Side-chain swaps in a nanobody against a fungal NAD(P)-binding domain-containing protein

The site on this target, an NAD(P)-binding domain-containing protein from leotiomyceta, mixes exposed leucines, prolines and aromatic rings with polar and charged groups. A binder has to cover the nonpolar surface without paying too much to strip water from the polar groups beside it. Both the structures and the effect of each change on binding came from computation, with nothing measured.

Target sequence: MSNHVAFFGATGGVTNAILVHTLLAGMHATALVRTPSKLRKQLESQGLDSALLDSNLTMIEGNALDVASVKKTLLAHAQGSLPQYIVTGLGGSPALTFNWRHPGHIATLDNPTICETAARTLVTGLREIYAEQPALKAHKPLLTFISTTGVSRGPEDVPLAMRFLYHQSLAVPHKDKKAMENVYRGEMEKGQQESVFRNIVGIRPTLLAGTVSYTDAAGLEGVKVGTESKPALGYSIKRADVGHWVFENVISDKGKGKWEGEMVSLTS

Starting nanobody (VHH) sequence: EVQLQASGGGLVQAGGSLRLSCAASRSTSPIVIMGWYRQAPGKQRELVASISLKGLTLYPDSVKGRFAISRDNAENTVYLQMNSLKPEDTAVYYCNTIEIDDSLFWGQGTQVTVSS

The predicted pose of the binder on its target:
């Protein structure tokens, strides 16, 4: 039926690469963005045709920390049906991550809670949608969220040489990523009937290398894939390879649900 | 996309000092970590110093007490003050940045040579 995808954090390099592949595959995408013209320029600079964007991309201007903006995005296409997939890759967006003296904003670089807050906002938005339109529960979306190496509940997923950097120097931003994971995993721990999602997939790449262009990829053959119980160990991966892998294995259904419910580790 | 320009390397006698600097171009994402790594011929690249946005520093024992990292957040610039230099400090020194989304960018290396 309508095979459309909602995007949060679409200007971030991994999420942007997933969006590019989605559009090139002829699927419809709805993106919540602070600056629609910025996303459009980013996509055009990567070679996407303006006619494709006009036909297949819906941009909602707004803030992923605002429940109304999230609900509008989720209901913006296909006569208000929910997307089959949600992709969220927040935390790299300048519009959501700033450190200075705006008293009305809760996100700061000192103690970032933006990933956790955005996760709670998304869950709240879906819960309100279901309360207002209970029939939409028949077609709950699959959530794919972009996390990081270094936040696992299972065996250590950080190579020995990097553990001090990850667990000491990156502890603060990774605490926010872990809190975000706990919000989404907590939804599934409530059980299928109570969860706002039909399932989740967590994506835990190592440090993101390369340029922000989806064309700057080393190829899927070099991608090492692991699970939470048996993580893949490595140092970095190109963001374009992460986005391509996620599109092929989660969005395009070539994995046929293989990774649903999993915290997938990706490195090169 | 962050571009990094490192400078300040050179030749110095043992016991001397050098100051490295590395300027990061304007970033669209907050830079959480700035760091210095070094690589001697035939060896793996190793951490020399890192500094978080809040000023948390990390040094390996081999340079602790001799090297000091600092950053200027307004200019997106990181510095490495290297004192009491030893011949084993001879290496190519690289700066890097890690952004809040775990994006990693490297600068071009600058040679540091310590003569005995």
């Amino acid at each position: 039926m309508s095979n459309h995808v909602a995007f949060f954090g679409a200007t971030g390099g991994v999420t942007n690469a997933i969006l590019v592949h989605t559009l090139l595959a002829g699927m419809h995408a709805t993106a919540l963005v602070r600056t629609p013209s910025k996303l459009r320029k980013q996509l055009e600079s990567q070679g996407l045709d303006s006619a494709l964007l006009d036909s297949n991309l819906t941009m909602i201007e707004g803030n992923a920390l605002d429940v109304a903006s999230v609900k509008k995005t989720l209901l913006a296409h296909a006569q208000g049906s929910l997307p089959q997939y949600i992709v969220t890759g927040l935390g790299g967006s300048p519009a959501l991550t700033f450190n200075w003296r705006h008293p009305g904003h809760i996100a700061t670089l000192d103690n970032p809670t933006i990933c956790e807050t955005a996760a709670r906002t998304l869950v709240t938005g879906l819960r309100e949608i279901y309360a207002e339109q209970p029939a939409l529960k028949a077609h709950k979306p699959l959530l794919t969220f972009i996390s990081t190496t270094g936040v696992s509940r299972g065996p250590e997923d950080v190579p020995l040489a990097m553990r001090f950097l990850y667990h000491q120097s990156l502890a603060v931003p990774h605490k926010d990523k872990k809190a975000m994971e706990n919000v989404y995993r907590g939804e599934m721990e409530k059980g299928q009937q109570e969860s706002v999602f039909r399932n989740i997939v967590g994506i835990r790449p190592t440090l993101l290398a390369g340029t922000v262009s989806y064309t700057d990829a080393a190829g899927l053959e070099g991608v090492k894939v692991g699970t939470e119980s048996k993580p893949a160990l490595g140092y970095s991966i190109k963001r374009a390879d992460v986005g391509h892998w996620v599109f092929e294995n989660v969005i395009s259904d070539k994995g046929k649900g293989k990774w649903e419910g999993e915290m997938v580790s990706l490195t090169s | 996309e962050v571009q990094l320009q490192a400078s300040g390397g050179g030749l110095v006698q043992a016991g001397g000092s050098l100051r490295l600097s590395c300027a990061a171009s304007r970033s669209t994402s907050p830079i959480v970590i700035m760091g210095w790594y070094r690589q001697a011929p035939g060896k793996q690249r190793e951490l020399v110093a890192s500094i978080s946005l809040k000023g948390l520093t990390l040094y390996p024992d081999s340079v602790k007490g001799r090297f000091a990292i600092s950053r200027d957040n307004a200019e997106n610039t990181v510095y490495l003050q290297m004192n009491s230099l030893k011949p084993e400090d001879t290496a190519v020194y690289y700066c890097n940045t890690i952004e809040i989304d775990d994006s990693l960018f490297w600068g071009q290396g600058t040679q540091v040579t310590v003569s005995s």

Numbering is sequential along each chain and follows no antibody scheme. All swaps were in the nanobody, and each variant was built on and compared with the reference, the best design up to that point.

Variant 1. I33Y/D101M/S103E altered CDR1 and CDR3. I33 had rested on target helix residues L165, S169 and L170, D101 had touched target G92, and S103 had hydrogen-bonded to target R239. The combination was predicted to be severely damaging and was dropped. No reliable complex emerged. Tyrosine may have been too bulky against the helix, but the other swaps could also have been responsible.

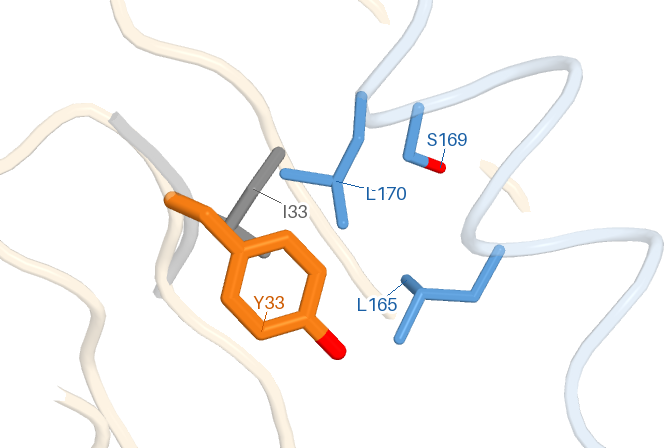
I33Y laid onto the earlier design's pose near target L165, S169 and L170, with the old side chain gray, the new one orange and target residues blue. Throughout, dashed lines are the polar contacts of just the one model drawn; the text counts only contacts that most of the models share.

Variant 2. I33P/L53G replaced the same isoleucine along with CDR2 residue L53, which had lain against target L109. A large loss was predicted, and the reference stood. The binder could not be placed with confidence. Both swaps removed nonpolar bulk and altered backbone flexibility, so either packing or loop shape may have suffered.

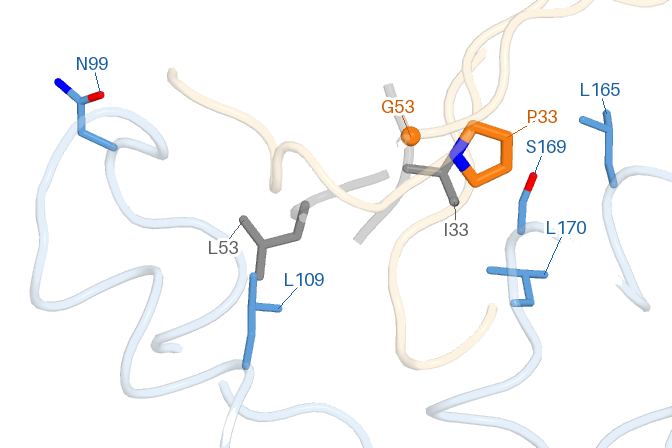
I33P/L53G with target L109, L165, S169 and L170.

Variant 3. In P30N/I33F, CDR1 gave up a proline that had grazed target T97 and the isoleucine that met the target helix. This variant ranked far worse and was discarded. Its binding mode was uncertain. Phenylalanine preserved hydrophobicity, which hinted that shape mattered at position 33, although P30N was not tested separately.

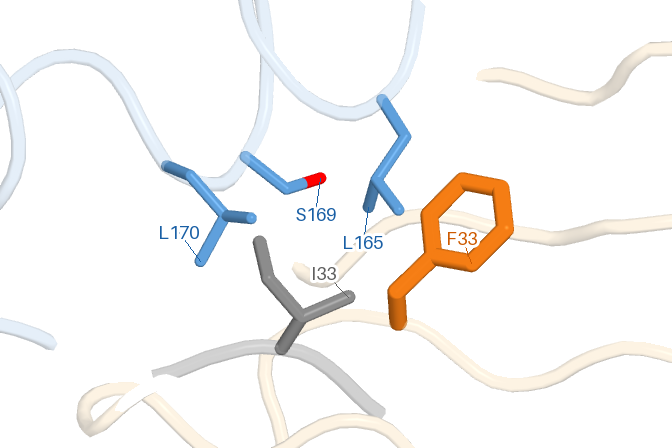
I33F beside target L165, S169 and L170.

Variant 4. I33T/I98L/D101Y combined another swap at 33 with CDR3 changes at I98, which had contacted target L207, and D101, next to target G92. The set was predicted to be strongly deleterious and was not kept. Again there was no dependable pose. Large losses had now accompanied aromatic, cyclic and small polar replacements of I33, suggesting a close fit for isoleucine, though none was made alone.

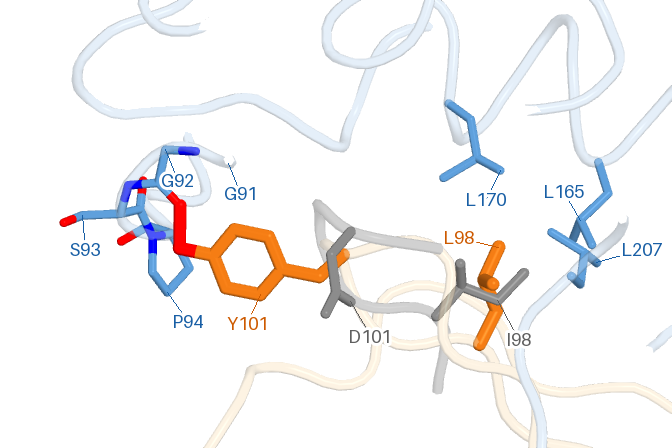
D101Y/I98L near target G92, P94, L170 and L207.

Variant 5. L56W/I98V/I100T changed CDR2 residue L56, which had brushed target Q168 and S169, and the CDR3 isoleucines touching target L207 and P173, respectively. The swaps were predicted to be tolerated, with no clear gain, so the reference was retained. W56 reached target F164 and V98 still met L207, while T100 only skimmed P173 and its surroundings. The new aromatic contact may have offset looser CDR3 packing.

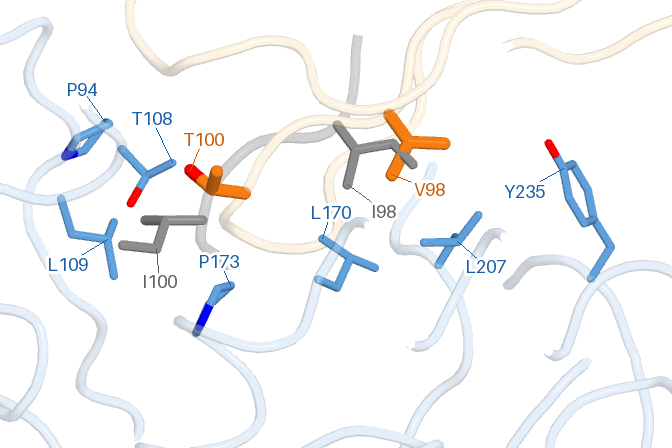
I100T/I98V among target T108, L109, L170, P173 and L207.

Variant 6. S50G/L58R lay in CDR2, where S50 had made marginal contact with target L165 and L58 had leaned on target F164. The pair was predicted to be advantageous and became the reference. G50 remained marginal, but R58 covered both F164 and L165, and binder P30 settled against target P94. Arginine's long aliphatic stem can lie across hydrophobic residues while its charge stays solvated. That may explain the result, though glycine's share was unresolved.

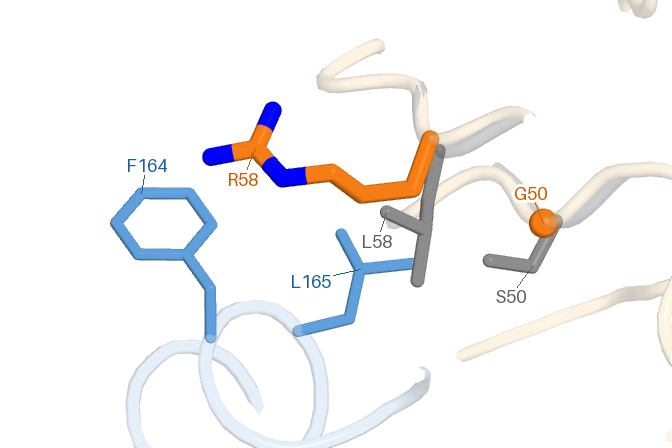
L58R/S50G at target F164 and L165, with the old binder laid onto the new pose.

Variant 7. S29F/P30I made CDR1 more hydrophobic. S29 had scarcely reached target P94, whereas P30 had contacted target P94, L96 and A107. The result was a predicted loss, and neither swap was kept. F29 merely grazed target G92, and I30 held on to A107 alone. The larger side chains apparently found little to replace the proline's packing.

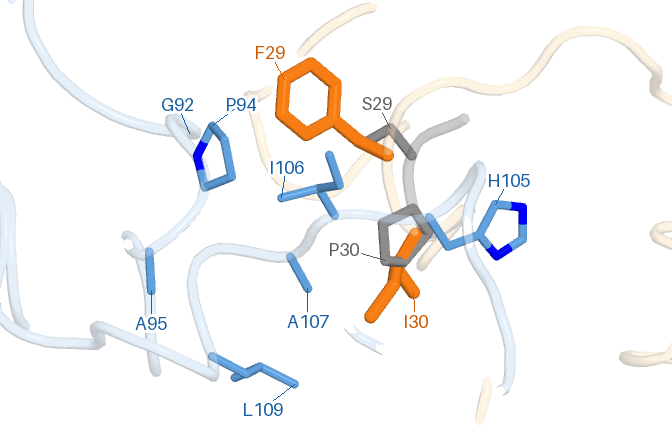
P30I/S29F near target G92, P94 and A107.

Variant 8. S29Y/D102L/L104I changed the lightly engaged S29 and two CDR3 residues whose backbones hydrogen-bonded to target strand residue L208. D102 had also hydrogen-bonded to target T148 and H174, and L104 had lain on target L207 and Y235. The variant ranked worse and was set aside. Y29 met target P94, L102 met T148, L170 and P173, and I104 spanned L207 to A209 and S236, with the backbone pairing intact. Lost contacts included the hydrogen bond from binder Y37 to target Y235, but no cause was evident.

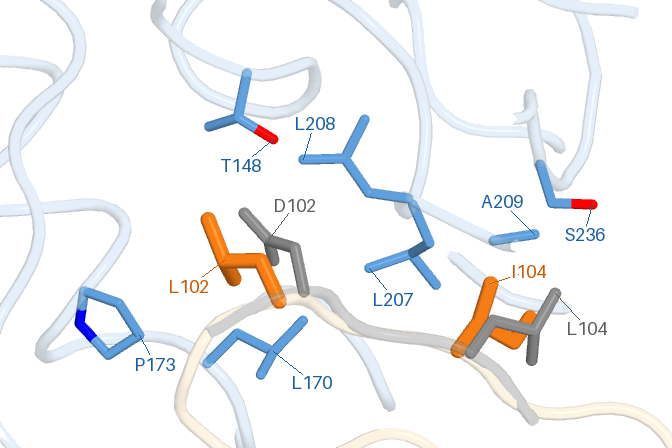
D102L/L104I with target T148, L170, P173, L207, L208, A209 and S236.

Variant 9. S29Y/D101N/D102L revisited S29, near target P94, and D102, bonded to target T148 and H174, and added a swap at D101, which by then had no stable target contact. This set was predicted to be beneficial and became the reference. Y29 hydrogen-bonded to the target G92 backbone and lay across S93, P94 and L109. L102 nestled among target T148, L170, P173 and L207, while N101 remained unengaged. Broader packing and removal of negative charge may have helped. Variant 8 shared two of these swaps and likewise lost the Y37 bond, so the predicted gain depended on adding N101, keeping L104, or both.

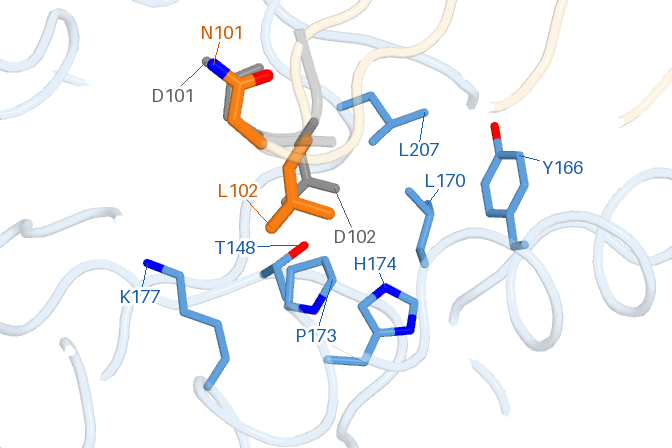
D102L/D101N near target T148, L170, P173, H174 and L207.

Variant 10. S52T/L104F enlarged CDR2 residue S52, at the edge of target L165 and S169, and L104, which now contacted target L207 and S236. The prediction was a large loss, leaving the reference in place. T52 met L165, and F104 preserved the leucine's contacts and backbone pairing. The contacts did not explain the outcome, although strain from added bulk was possible.

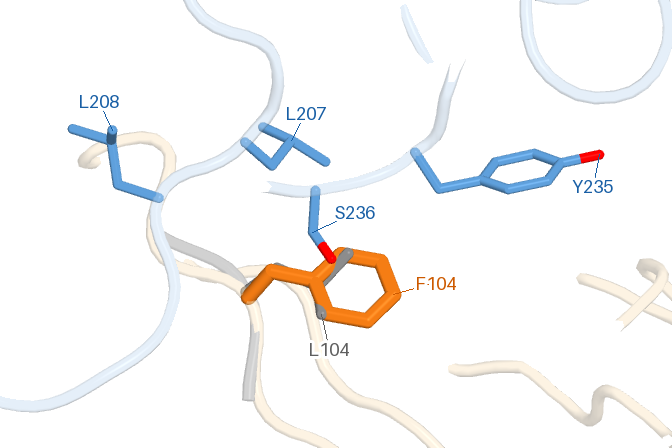
L104F beside target L207, L208, Y235 and S236.

Variant 11. Y29I/R58L/S103Q replaced the tyrosine on the target's G92–P94 loop, the arginine on its F164 and L165, and the serine bonded to its R239. Together they were predicted to be highly damaging and were rejected. I29 retained only P94 and L58 only L165, whereas Q103 still hydrogen-bonded to R239. Reduced coverage by CDR1 and CDR2 was the likeliest cause, since isoleucine lacks both the ring and the hydroxyl of tyrosine.

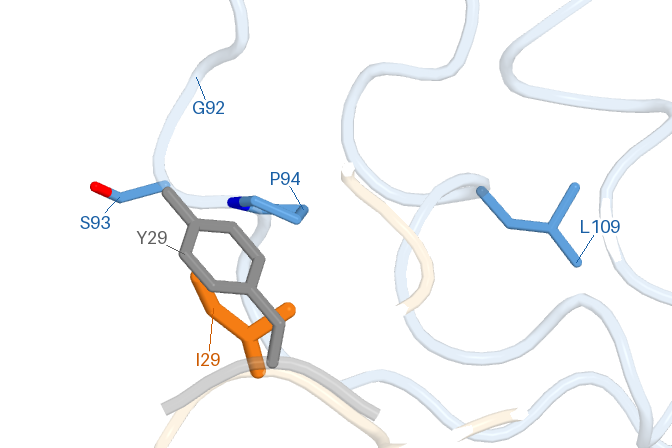
Y29I with target G92, S93, P94 and L109.

Variant 12. R58I/L102E exchanged the arginine on target F164 and L165 and the leucine among target T148, L170, P173 and L207. The pair was predicted to be about neutral and was not adopted. I58 contacted target M162 and L165. E102 hydrogen-bonded to target T148, Y166 and H174 and kept the backbone pairing, while some nonpolar contacts elsewhere disappeared. This pocket apparently accepted either chemistry, with hydrogen bonds perhaps repaying the cost of burying a carboxylate.

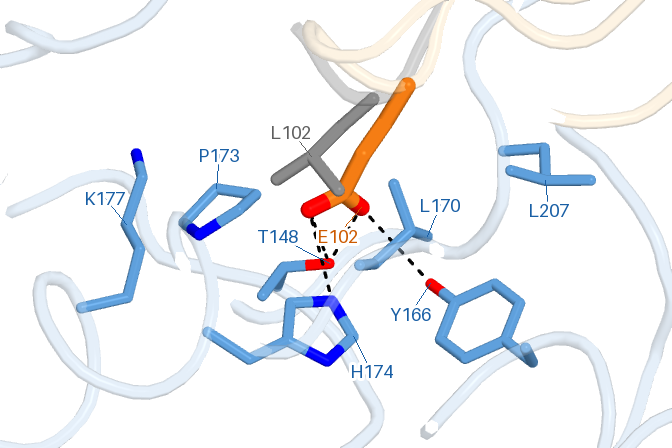
L102E among target T148, Y166, L170 and H174.

Variant 13. V32A/I98K/L102A altered CDR1 residue V32, which had touched target S169, I98, which now lay against target Y166, L170 and L207, and L102 in its pocket. It ranked far worse and went no further. No trustworthy pose was obtained. The alanines could have left cavities and the lysine brought charge to a hydrophobic patch, but these effects were inseparable.

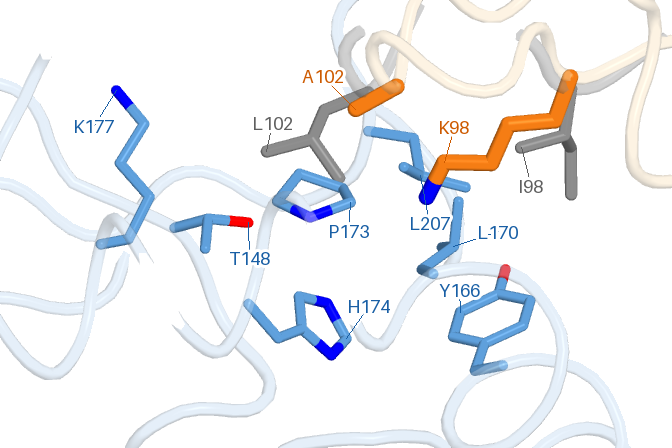
I98K/L102A laid onto the earlier design's pose near target T148, Y166, L170, P173 and L207.

Variant 14. Y29I/S52A/R58K changed Y29 on the target's G92–P94 loop, S52 bordering its L165 and S169, and R58 on its F164 and L165. The swaps were predicted to be severely deleterious and were discarded. The complex could not be modelled confidently. Y29I recurred from variant 11 and position 52 had also changed in variant 10, so either was a plausible culprit, and lysine could not be judged separately.

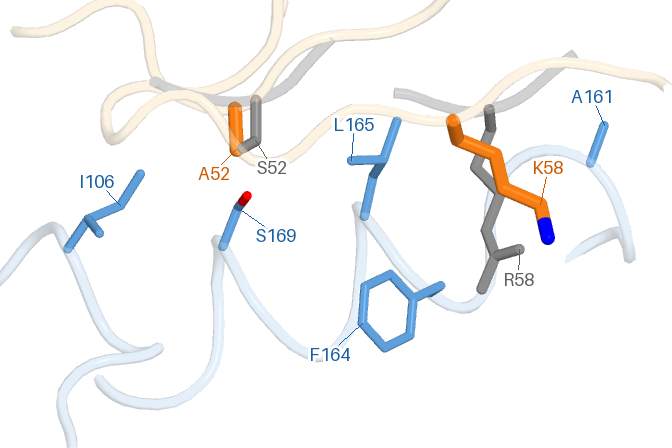
R58K/S52A near target F164, L165 and S169.

Variant 15. P30R/I98V/L104I replaced P30, then touching target A107, I98 on target Y166, L170 and L207, and L104 on target L207 and S236. A gain was predicted, and all three were kept. R30 formed a backbone-to-backbone hydrogen bond with A107, plausibly because arginine has the amide hydrogen that proline lacks. V98 retained L170 and L207, I104 added target A209, and binder W106 packed against target S236. I98V and L104I had previously appeared in neutral and unfavorable predictions, respectively, so no single swap could be credited.

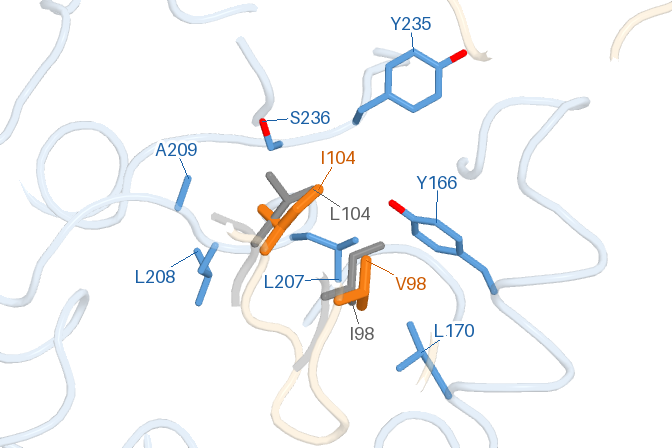
L104I/I98V with target L170, L207, L208, A209 and S236.

Variant 15 was the best design overall. It carried S29Y/P30R/S50G/L58R/I98V/D101N/D102L/L104I, had a confidently predicted interface and ranked far better than the start.

Final sequence: EVQLQASGGGLVQAGGSLRLSCAASRSTYRIVIMGWYRQAPGKQRELVAGISLKGLTRYPDSVKGRFAISRDNAENTVYLQMNSLKPEDTAVYYCNTVEINLSIFWGQGTQVTVSS

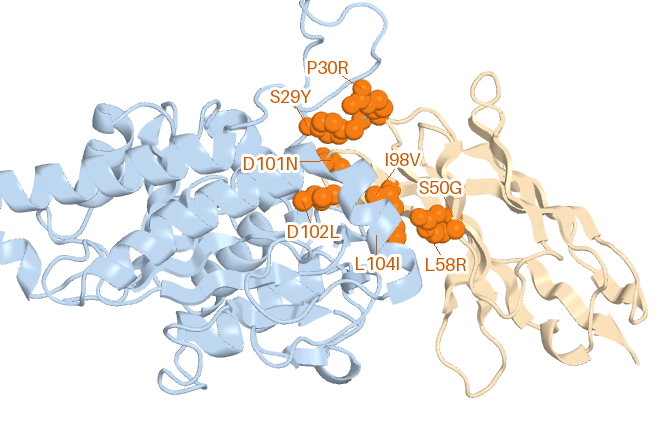
The final complex, with the target pale blue, the binder pale orange and side chains that differ from the start as orange spheres.

The predictions favored broad, largely nonpolar coverage of this target, anchored by backbone hydrogen bonds. The target helix around F164–L170 was best served by binder I33 and V32, with L56 and R58 over F164 and L165. The target's S93, P94 and L109 suited tyrosine at binder position 29, beside a residue at 30 able to bond to the A107 backbone. In CDR3, the predictions favored valine or isoleucine at 98, isoleucine at 100, leucine or glutamate at 102, and isoleucine or leucine at 104. The backbones of 102 and 104 paired with target L208, and S103 supplied a polar partner for target R239.

Changes to avoid, all inferred from combined swaps, were replacing I33 or S52, exchanging Y29 for isoleucine, placing lysine at 98, trimming 32 and 102 to alanine, and enlarging 104 to phenylalanine.